# Nanobody side chains against a heavy-metal-associated domain

The target was a heavy-metal-associated domain-containing protein from unclassified Croceitalea, possibly a single domain of it: MRFKKNILPFIALLATISSFGQKQQTNLTTIEITISGMACQEGCADVINENIKNLTGVQNSEVSFEIGKAIVSYDSLIIPIDSIKQKIIATKVKNYNYVIEAIQTKQ

The starting nanobody, numbered sequentially rather than by an antibody scheme, was: QVQLVETGGGLVQAGGSLRLSCAASGSTSSIYATGWFRQAPGKEREFVATISRDGGIIYYADSVKGRFTISRDNGKNMVYLQMHSLKPEDTAIYYCAARLRSEDKGRPREGYWGQGTQVTVSS

The two are predicted to dock like this:
């Protein structure tokens, strides 16, 4: 691809480079996910967290029942955000239903 | 380092099929995962599909599930994207990308991109 096509940003960027197979330094994407339906840290939040951590492409995650949020750092070249969302929703602990209320990119 | 070359793009009617190929060369044993991305005019590049080196992990974008299949042939250093039931909204430049394992734990893993191949789906 051409030098500046692109690659931008947020991407926040930056590359310096050869023309073929252009090497790019790729930062992880960090998101904050607001989750409702958790009943406690141990039985809900920690189970969700374990399931997210085990996804290929997720580097780090923390899920807090008290705050009602997950903070997830992942490699968007490997795993799409939709797969992280689906893993949360599909996590089964008894009859609890987990719902994603919002997602905010932190970087 | 790694070089990626995409082939197989072209013009096809809606409902048609294409197969894209991504040939990798260079330090290919360091590849951790390979995937396909696409960029339509005026839009940001979006994820299409990714496959791990051992083939055990496969992800798809929701917009292509059931229509596209990613596969690999490690003996030939090839990754394929079989596209069926193509729609005009699939029109884009399709890029192959690979993520390499990092030997330095303090650094992000390196990524490489091909130059892209045009797919045009006419209605």
């Amino acid at each position: 691809m051409r030098f500046k096509k692109n690659i931008l940003p947020f991407i926040a960027l930056l590359a310096t480079i050869s023309s073929f197979g252009q090497k790019q330094q790729t930062n992880l994407t960090t998101i904050e996910i607001t989750i409702s339906g958790m009943a406690c840290q141990e039985g809900c939040a920690d189970v969700i967290n374990e399931n997210i951590k085990n996804l290929t492409g997720v580097q780090n995650s923390e899920v807090s029942f008290e705050i009602g949020k997950a903070i997830v750092s992942y490699d968007s070249l490997i795993i799409p955000i939709d797969s992280i969302k689906q893993k949360i929703i599909a996590t089964k602990v008894k009859n609890y239903n987990y719902v994603i209320e919002a997602i905010q990119t932190k970087q | 380092q790694v070089q990626l070359v995409e082939t197989g793009g072209g013009l096809v009617q809606a409902g048609g099929s294409l197969r894209l190929s991504c040939a990798a060369s260079g330090s290919t044993s360091s590849i951790y995962a390979t995937g396909w991305f696409r960029q339509a005019p005026g839009k940001e590049r979006e994820f299409v599909a990714t496959i791990s080196r051992d083939g055990g992990i496969i992800y798809y974008a929701d917009s292509v599930k059931g229509r596209f299949t990613i596969s690999r042939d490690n003996g030939k250093n090839m990754v394929y994207l079989q596209m069926h039931s193509l729609k005009p909204e699939d029109t884009a430049i399709y890029y192959c990308a690979a993520r390499l394992r990092s030997e330095d734990k303090g650094r992000p893993r390196e990524g490489y991109w091909g130059q892209g191949t045009q797919v045009t789906v006419s209605s």

All structures and binding effects described here were computed, not measured.

## CDR2 and its neighboring loops

The first candidate, I57Y with R99K and P108Y, gave a large predicted loss in affinity against the starting design. In the binder's CDR3, Arg99 had formed a salt bridge with target Asp75, hydrogen-bonded to Thr26 and leaned on Leu77 and Ile78. Binder Ile57 had rested on target Thr56, while Pro108 only grazed the target. The candidate could not be placed reliably, so its new contacts were unknown, and the start remained the baseline.

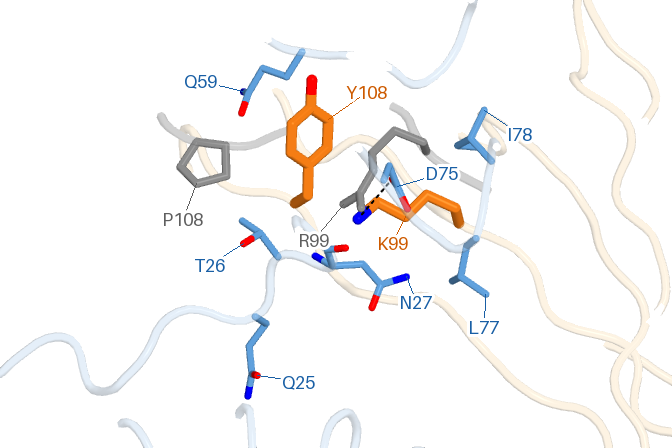
R99K and P108Y near target Thr26, Asp75 and Leu77, with old side chains gray, new ones orange and target residues blue. These views use one predicted model apiece and draw its polar contacts as dashes; the discussion ignores those that don't recur across predictions.

If tested, I57L with Y59N was expected to come out far behind the baseline. In CDR2, Tyr59 had hydrogen-bonded to the backbone of target Thr56 and covered Ile78, Ile79, Pro80 and Ser83. Asparagine was probably too small to replace that ring, although no dependable model emerged to separate the two swaps.

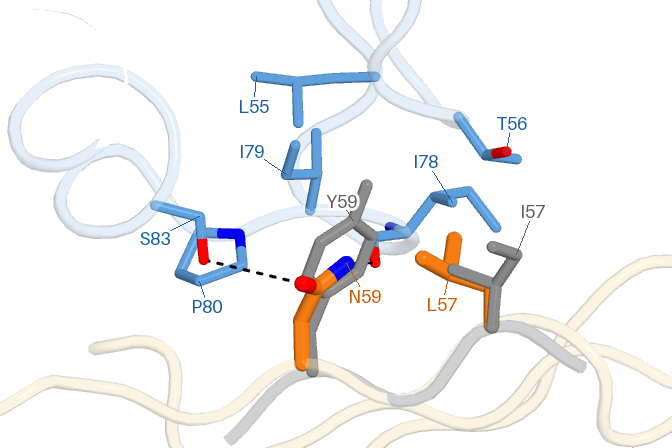
Y59N and I57L beside target Thr56, Ile78 and Pro80.

With Y32E and Y59F in place, predicted binding was much weaker than the baseline's. In CDR1, Tyr32 had lain against target Thr56 and Ile78. Placing a charge beside that isoleucine could have been costly, as could removing the hydroxyl of binder Tyr59, but the candidate's position was too uncertain to tell.

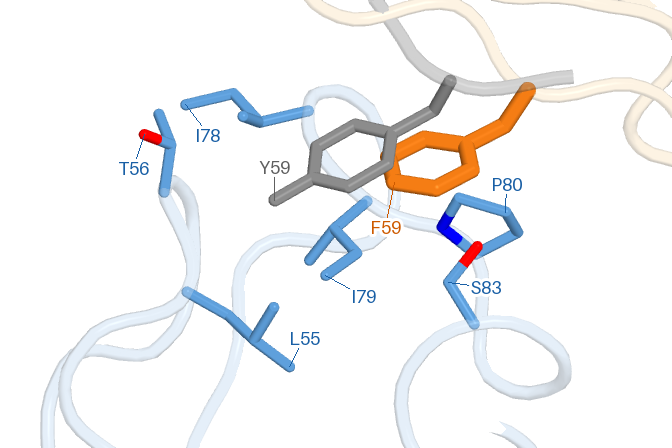
Y59F beside target Thr56, Pro80 and Ser83.

## CDR3 near target Gln24

After D104S and G111A, both in CDR3, predicted affinity was higher, and this candidate became the baseline. Binder position 104 made no lasting contact in either form. Gly111 had shared a backbone hydrogen bond with target Gln24, whereas Ala111 merely brushed target Leu77. In the binder's framework, Phe47 gained packing against target Ile78 and Ile79, and Asp62 gained a backbone hydrogen bond with target Asp82. The benefit may therefore have been indirect.

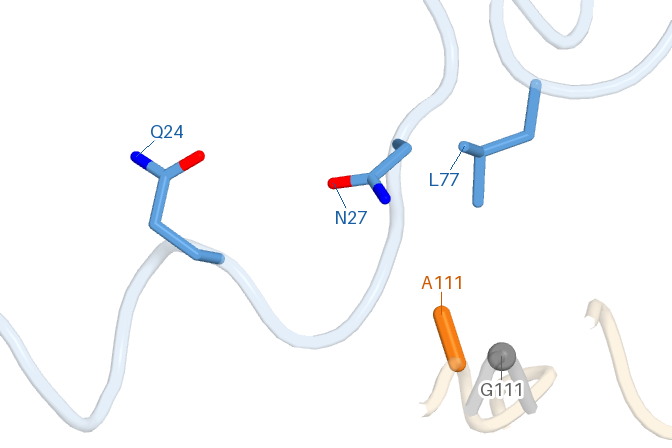
G111A near target Gln24, Asn27 and Leu77.

## The surface around target Leu77 and Ile78

Candidate Y32N with Y59I showed a large computed loss in affinity. Binder Tyr32 and Tyr59 had both contacted target Ile78, and the swaps removed both rings, leaving no side chain at 59 able to hydrogen-bond to target Thr56. No trustworthy complex was obtained.

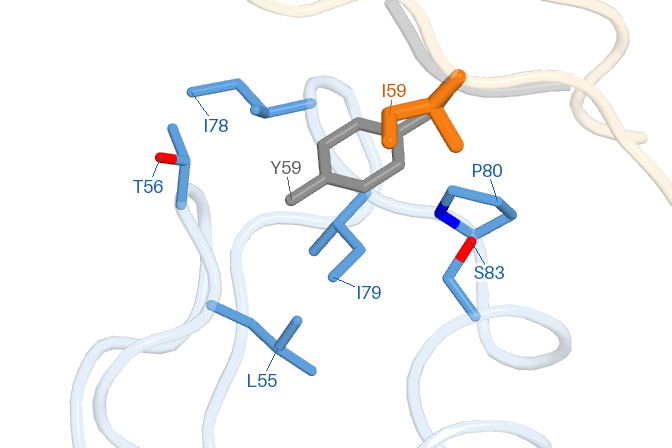
Y59I, overlaid on the earlier pose, near target Thr56 and Ile78.

A test of Y32G, Y59G and R99N was predicted to put them far behind the baseline. The glycines stripped away the same two rings, and neutral asparagine could not keep binder Arg99's salt bridge with target Asp75. So much lost surface plausibly explained why the binder found no clear placement.

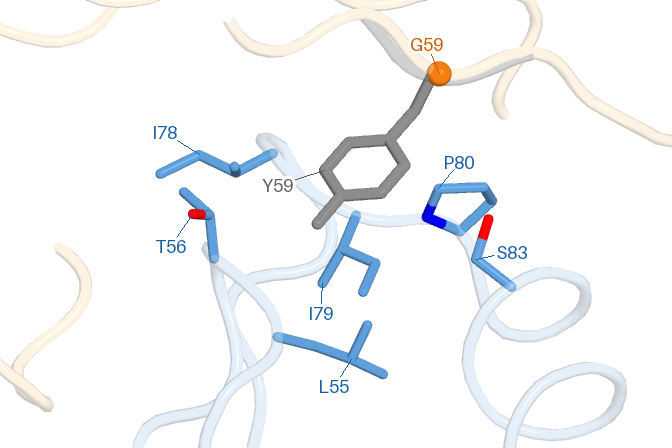
Y59G, overlaid on the earlier pose, near target Thr56 and Pro80.

With Y59W, R99I and R109K in place, modelled binding was far weaker. Tryptophan kept binder position 59 aromatic but changed its shape and hydrogen-bonding geometry. In CDR3, Ile99 gave up the charge facing target Asp75, while Arg109 had only skimmed target Gln25, Asp75 and Ile78. The complex was unresolved, and no single swap could be blamed.

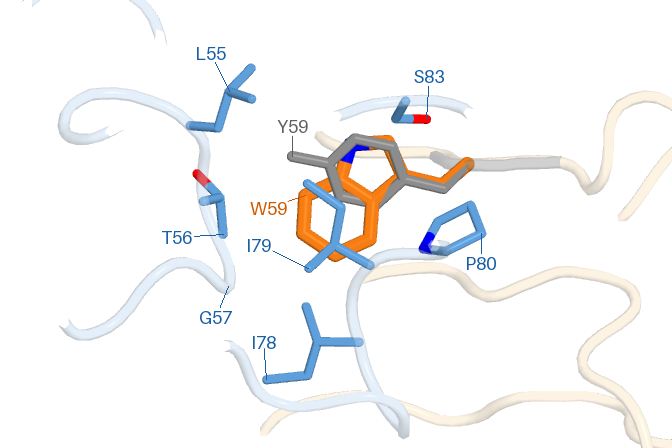
Y59W, overlaid on the earlier pose, near target Thr56, Gly57 and Pro80.

After A97Y and R109S, expected affinity was much lower. Both CDR3 residues had touched the target only lightly, Ala97 at target Leu77, so lost contacts explained little. Tyrosine may have been too bulky there, though no reliable structure was available to show it.

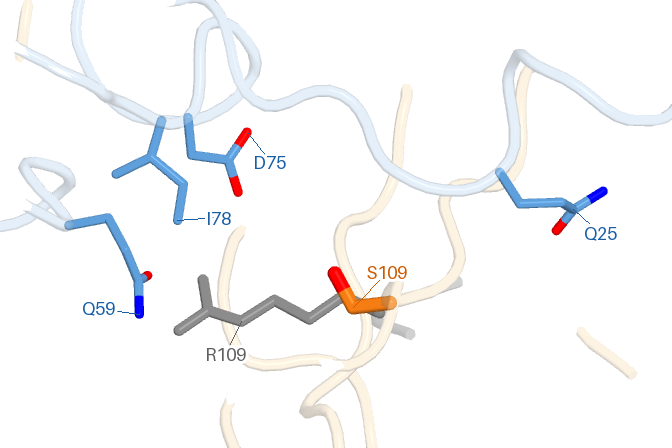
R109S, overlaid on the earlier pose, near target Gln25, Asp75 and Ile78.

## The loops facing target Leu28, Thr56 and Ile78

Candidate A33T with R107Y brought a predicted gain in affinity and became the baseline. In CDR1, Ala33 had scarcely reached target Ile78, and the larger threonine packed against it. In CDR3, Arg107 had held no steady contact, whereas tyrosine settled against target Thr26, Leu28 and Gln59, a mixed surface suited to a ring with a polar tip. Either swap, or both, could have supplied the gain.

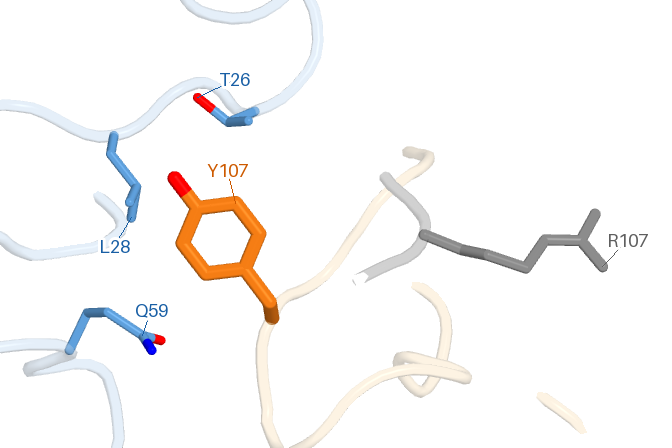
R107Y near target Thr26, Leu28 and Gln59, with the old binder overlaid on the new pose.

If tested, T50K with Y59L was expected to fall far behind the baseline. In CDR2, Thr50 had touched target Ile78 and hydrogen-bonded to its backbone, a spot probably ill suited to a long, charged lysine. Leucine also lacked the hydroxyl that binder Tyr59 offered target Thr56. No convincing arrangement was found.

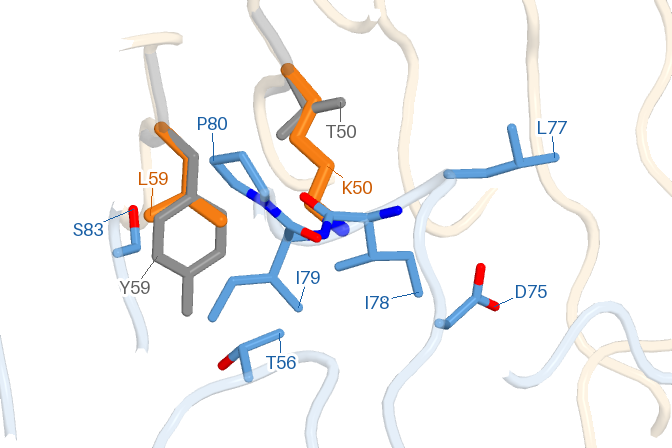
Y59L and T50K, overlaid on the earlier pose, near target Thr56, Leu77 and Ile78.

With I57V and L100V in place, predicted binding was about the same, and the baseline was kept. Binder Val57 met target Thr56 as isoleucine had, suggesting that the extra carbon was dispensable. CDR3 position 100 made no persistent contact with either side chain.

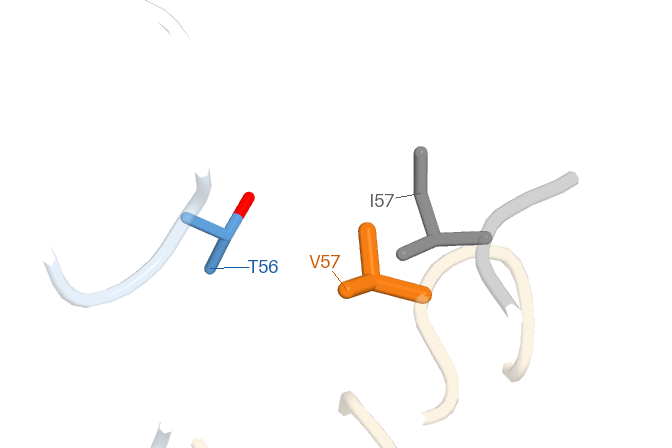
I57V beside target Thr56.

After I57V, R99V and K105S, computed affinity was higher, and all three swaps entered the baseline. Binder Val99 lost the salt bridge with target Asp75 but still lay against Leu77 and Ile78, natural partners for a compact hydrophobic group. Binder position 57 stayed on target Thr56, and 105 still only grazed target Gln59. Elsewhere, binder Pro108 gained packing on target Gln25, and framework Trp113 gained a backbone hydrogen bond with target Gln22. The salt bridge thus appeared unnecessary here, although no swap earned sole credit.

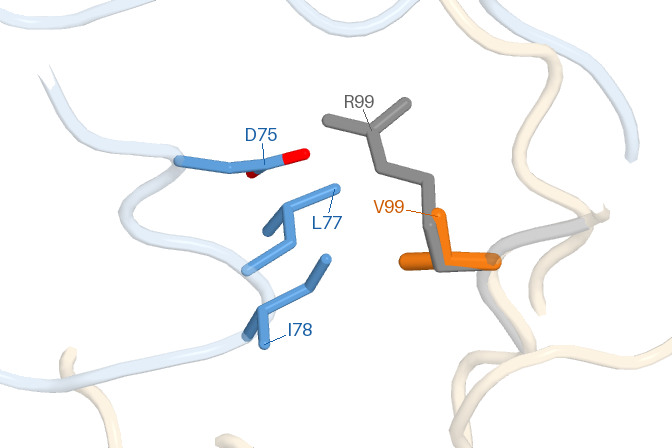
R99V near target Asp75, Leu77 and Ile78, with the old binder overlaid on the new pose.

Candidate Y59F with V99S produced a large predicted loss in affinity. Phenylalanine lacked the hydroxyl for bonding to target Thr56, and serine put a small polar group where valine had met target Leu77 and Ile78. Both were plausible causes, but the new contacts could not be established.

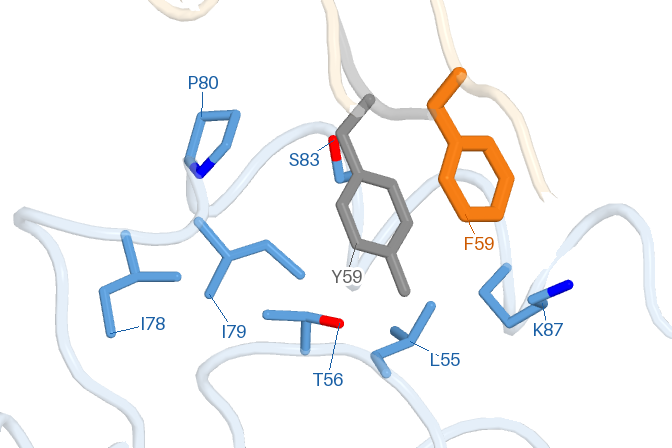
Y59F near target Thr56, Pro80 and Lys87.

## CDR3 along target Gln22 to Thr26, with CDR1 and CDR2

In a test, T33A with P108A was expected to trail the baseline. Binder Ala33 again barely reached target Ile78, and Ala108 exchanged proline's packing on target Gln25 for a backbone hydrogen bond with Thr26. Binder Tyr107 lost the hydrogen bond and packing that it had by then acquired with target Asp75. These losses apparently outweighed the additions, including a bond from framework Gln115 to the backbone of target Ser19.

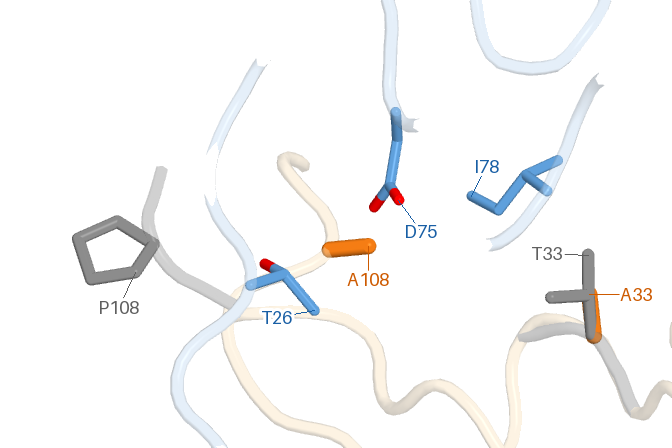
P108A and T33A near target Thr26, Asp75 and Ile78, with the old binder overlaid on the new pose.

With P108I and Y112H in place, modelled binding was weaker. Binder Ile108 only brushed target Gln25, and His112 did not maintain tyrosine's contact with target Lys23. Binder Tyr107 also let go of target Asp75, and Trp113 lost its backbone bond with target Gln22, suggesting that this whole stretch sat less snugly.

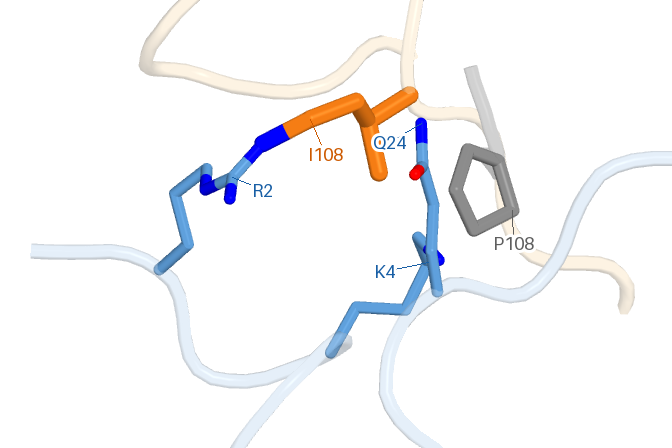
P108I with target Arg2, Lys4 and Gln24, the old binder overlaid on the new pose.

After V57I and Y112D, predicted affinity was lower. Binder Ile57 still touched target Thr56, but Asp112 made no steady contact with target Lys23 despite its opposite charge. The binder shifted, and its Tyr107 lost packing on target Leu28 and Gln59 and the hydrogen bond to Asp75. Since valine and isoleucine had behaved alike at 57, the missing ring at 112 was the likelier cause.

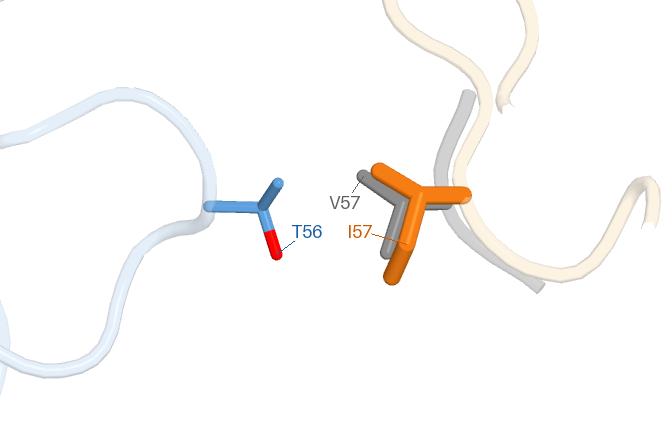
V57I beside target Thr56.

Candidate T33L with P108Y gave a large computed loss in affinity. Both larger side chains kept their target partners, Ile78 and Gln25 respectively, yet binder Tyr107 again left target Leu28 and Gln59 and lost its bond to Asp75. Added bulk may have displaced that tyrosine while preserving the local contacts.

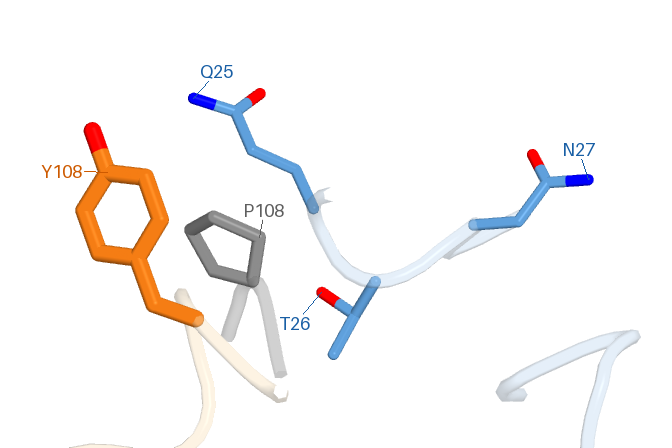
P108Y near target Gln25, Thr26 and Asn27.

## The interface as a whole

The best design carried A33T, I57V, R99V, D104S, K105S, R107Y and G111A, and was predicted to bind far better than the start: QVQLVETGGGLVQAGGSLRLSCAASGSTSSIYTTGWFRQAPGKEREFVATISRDGGVIYYADSVKGRFTISRDNGKNMVYLQMHSLKPEDTAIYYCAAVLRSESSGYPREAYWGQGTQVTVSS

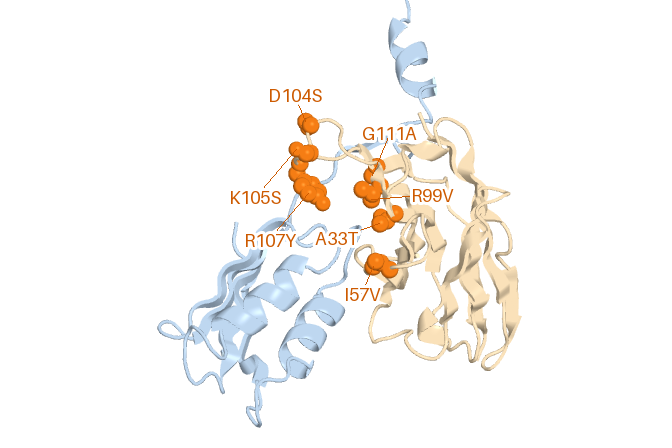
The whole final complex, with the target pale blue, the binder pale orange and side chains that differ from the start as orange spheres.

The predictions favored a binder that covered the target's hydrophobic run from Leu77 to Pro80. On the binder, aromatic Tyr32, Phe37, Phe47 and Tyr59 supplied broad surfaces, with compact Thr33, Thr50 and Val99 alongside, and position 57 accepted valine or isoleucine. Tyr59 and Thr50 also hydrogen-bonded to the target backbone. Every candidate that replaced Tyr59 fared far worse, although it was never swapped alone.

The models also favored binder Tyr107 against target Leu28, Gln59 and Asp75, Pro108 against target Gln25, and acidic Glu110 and aromatic Tyr112 against target Lys23. In the confidently modelled final complex, binder Arg109, Ala111 and Trp113 paired backbones with target Thr26, Gln24 and Gln22, respectively.

With the caution that swaps always came in groups, the predictions favored keeping the binder's tyrosines at 32, 59, 107 and 112 and its proline at 108, and avoiding bulky side chains at 33 and 97, lysine at 50, and small polar residues at 99.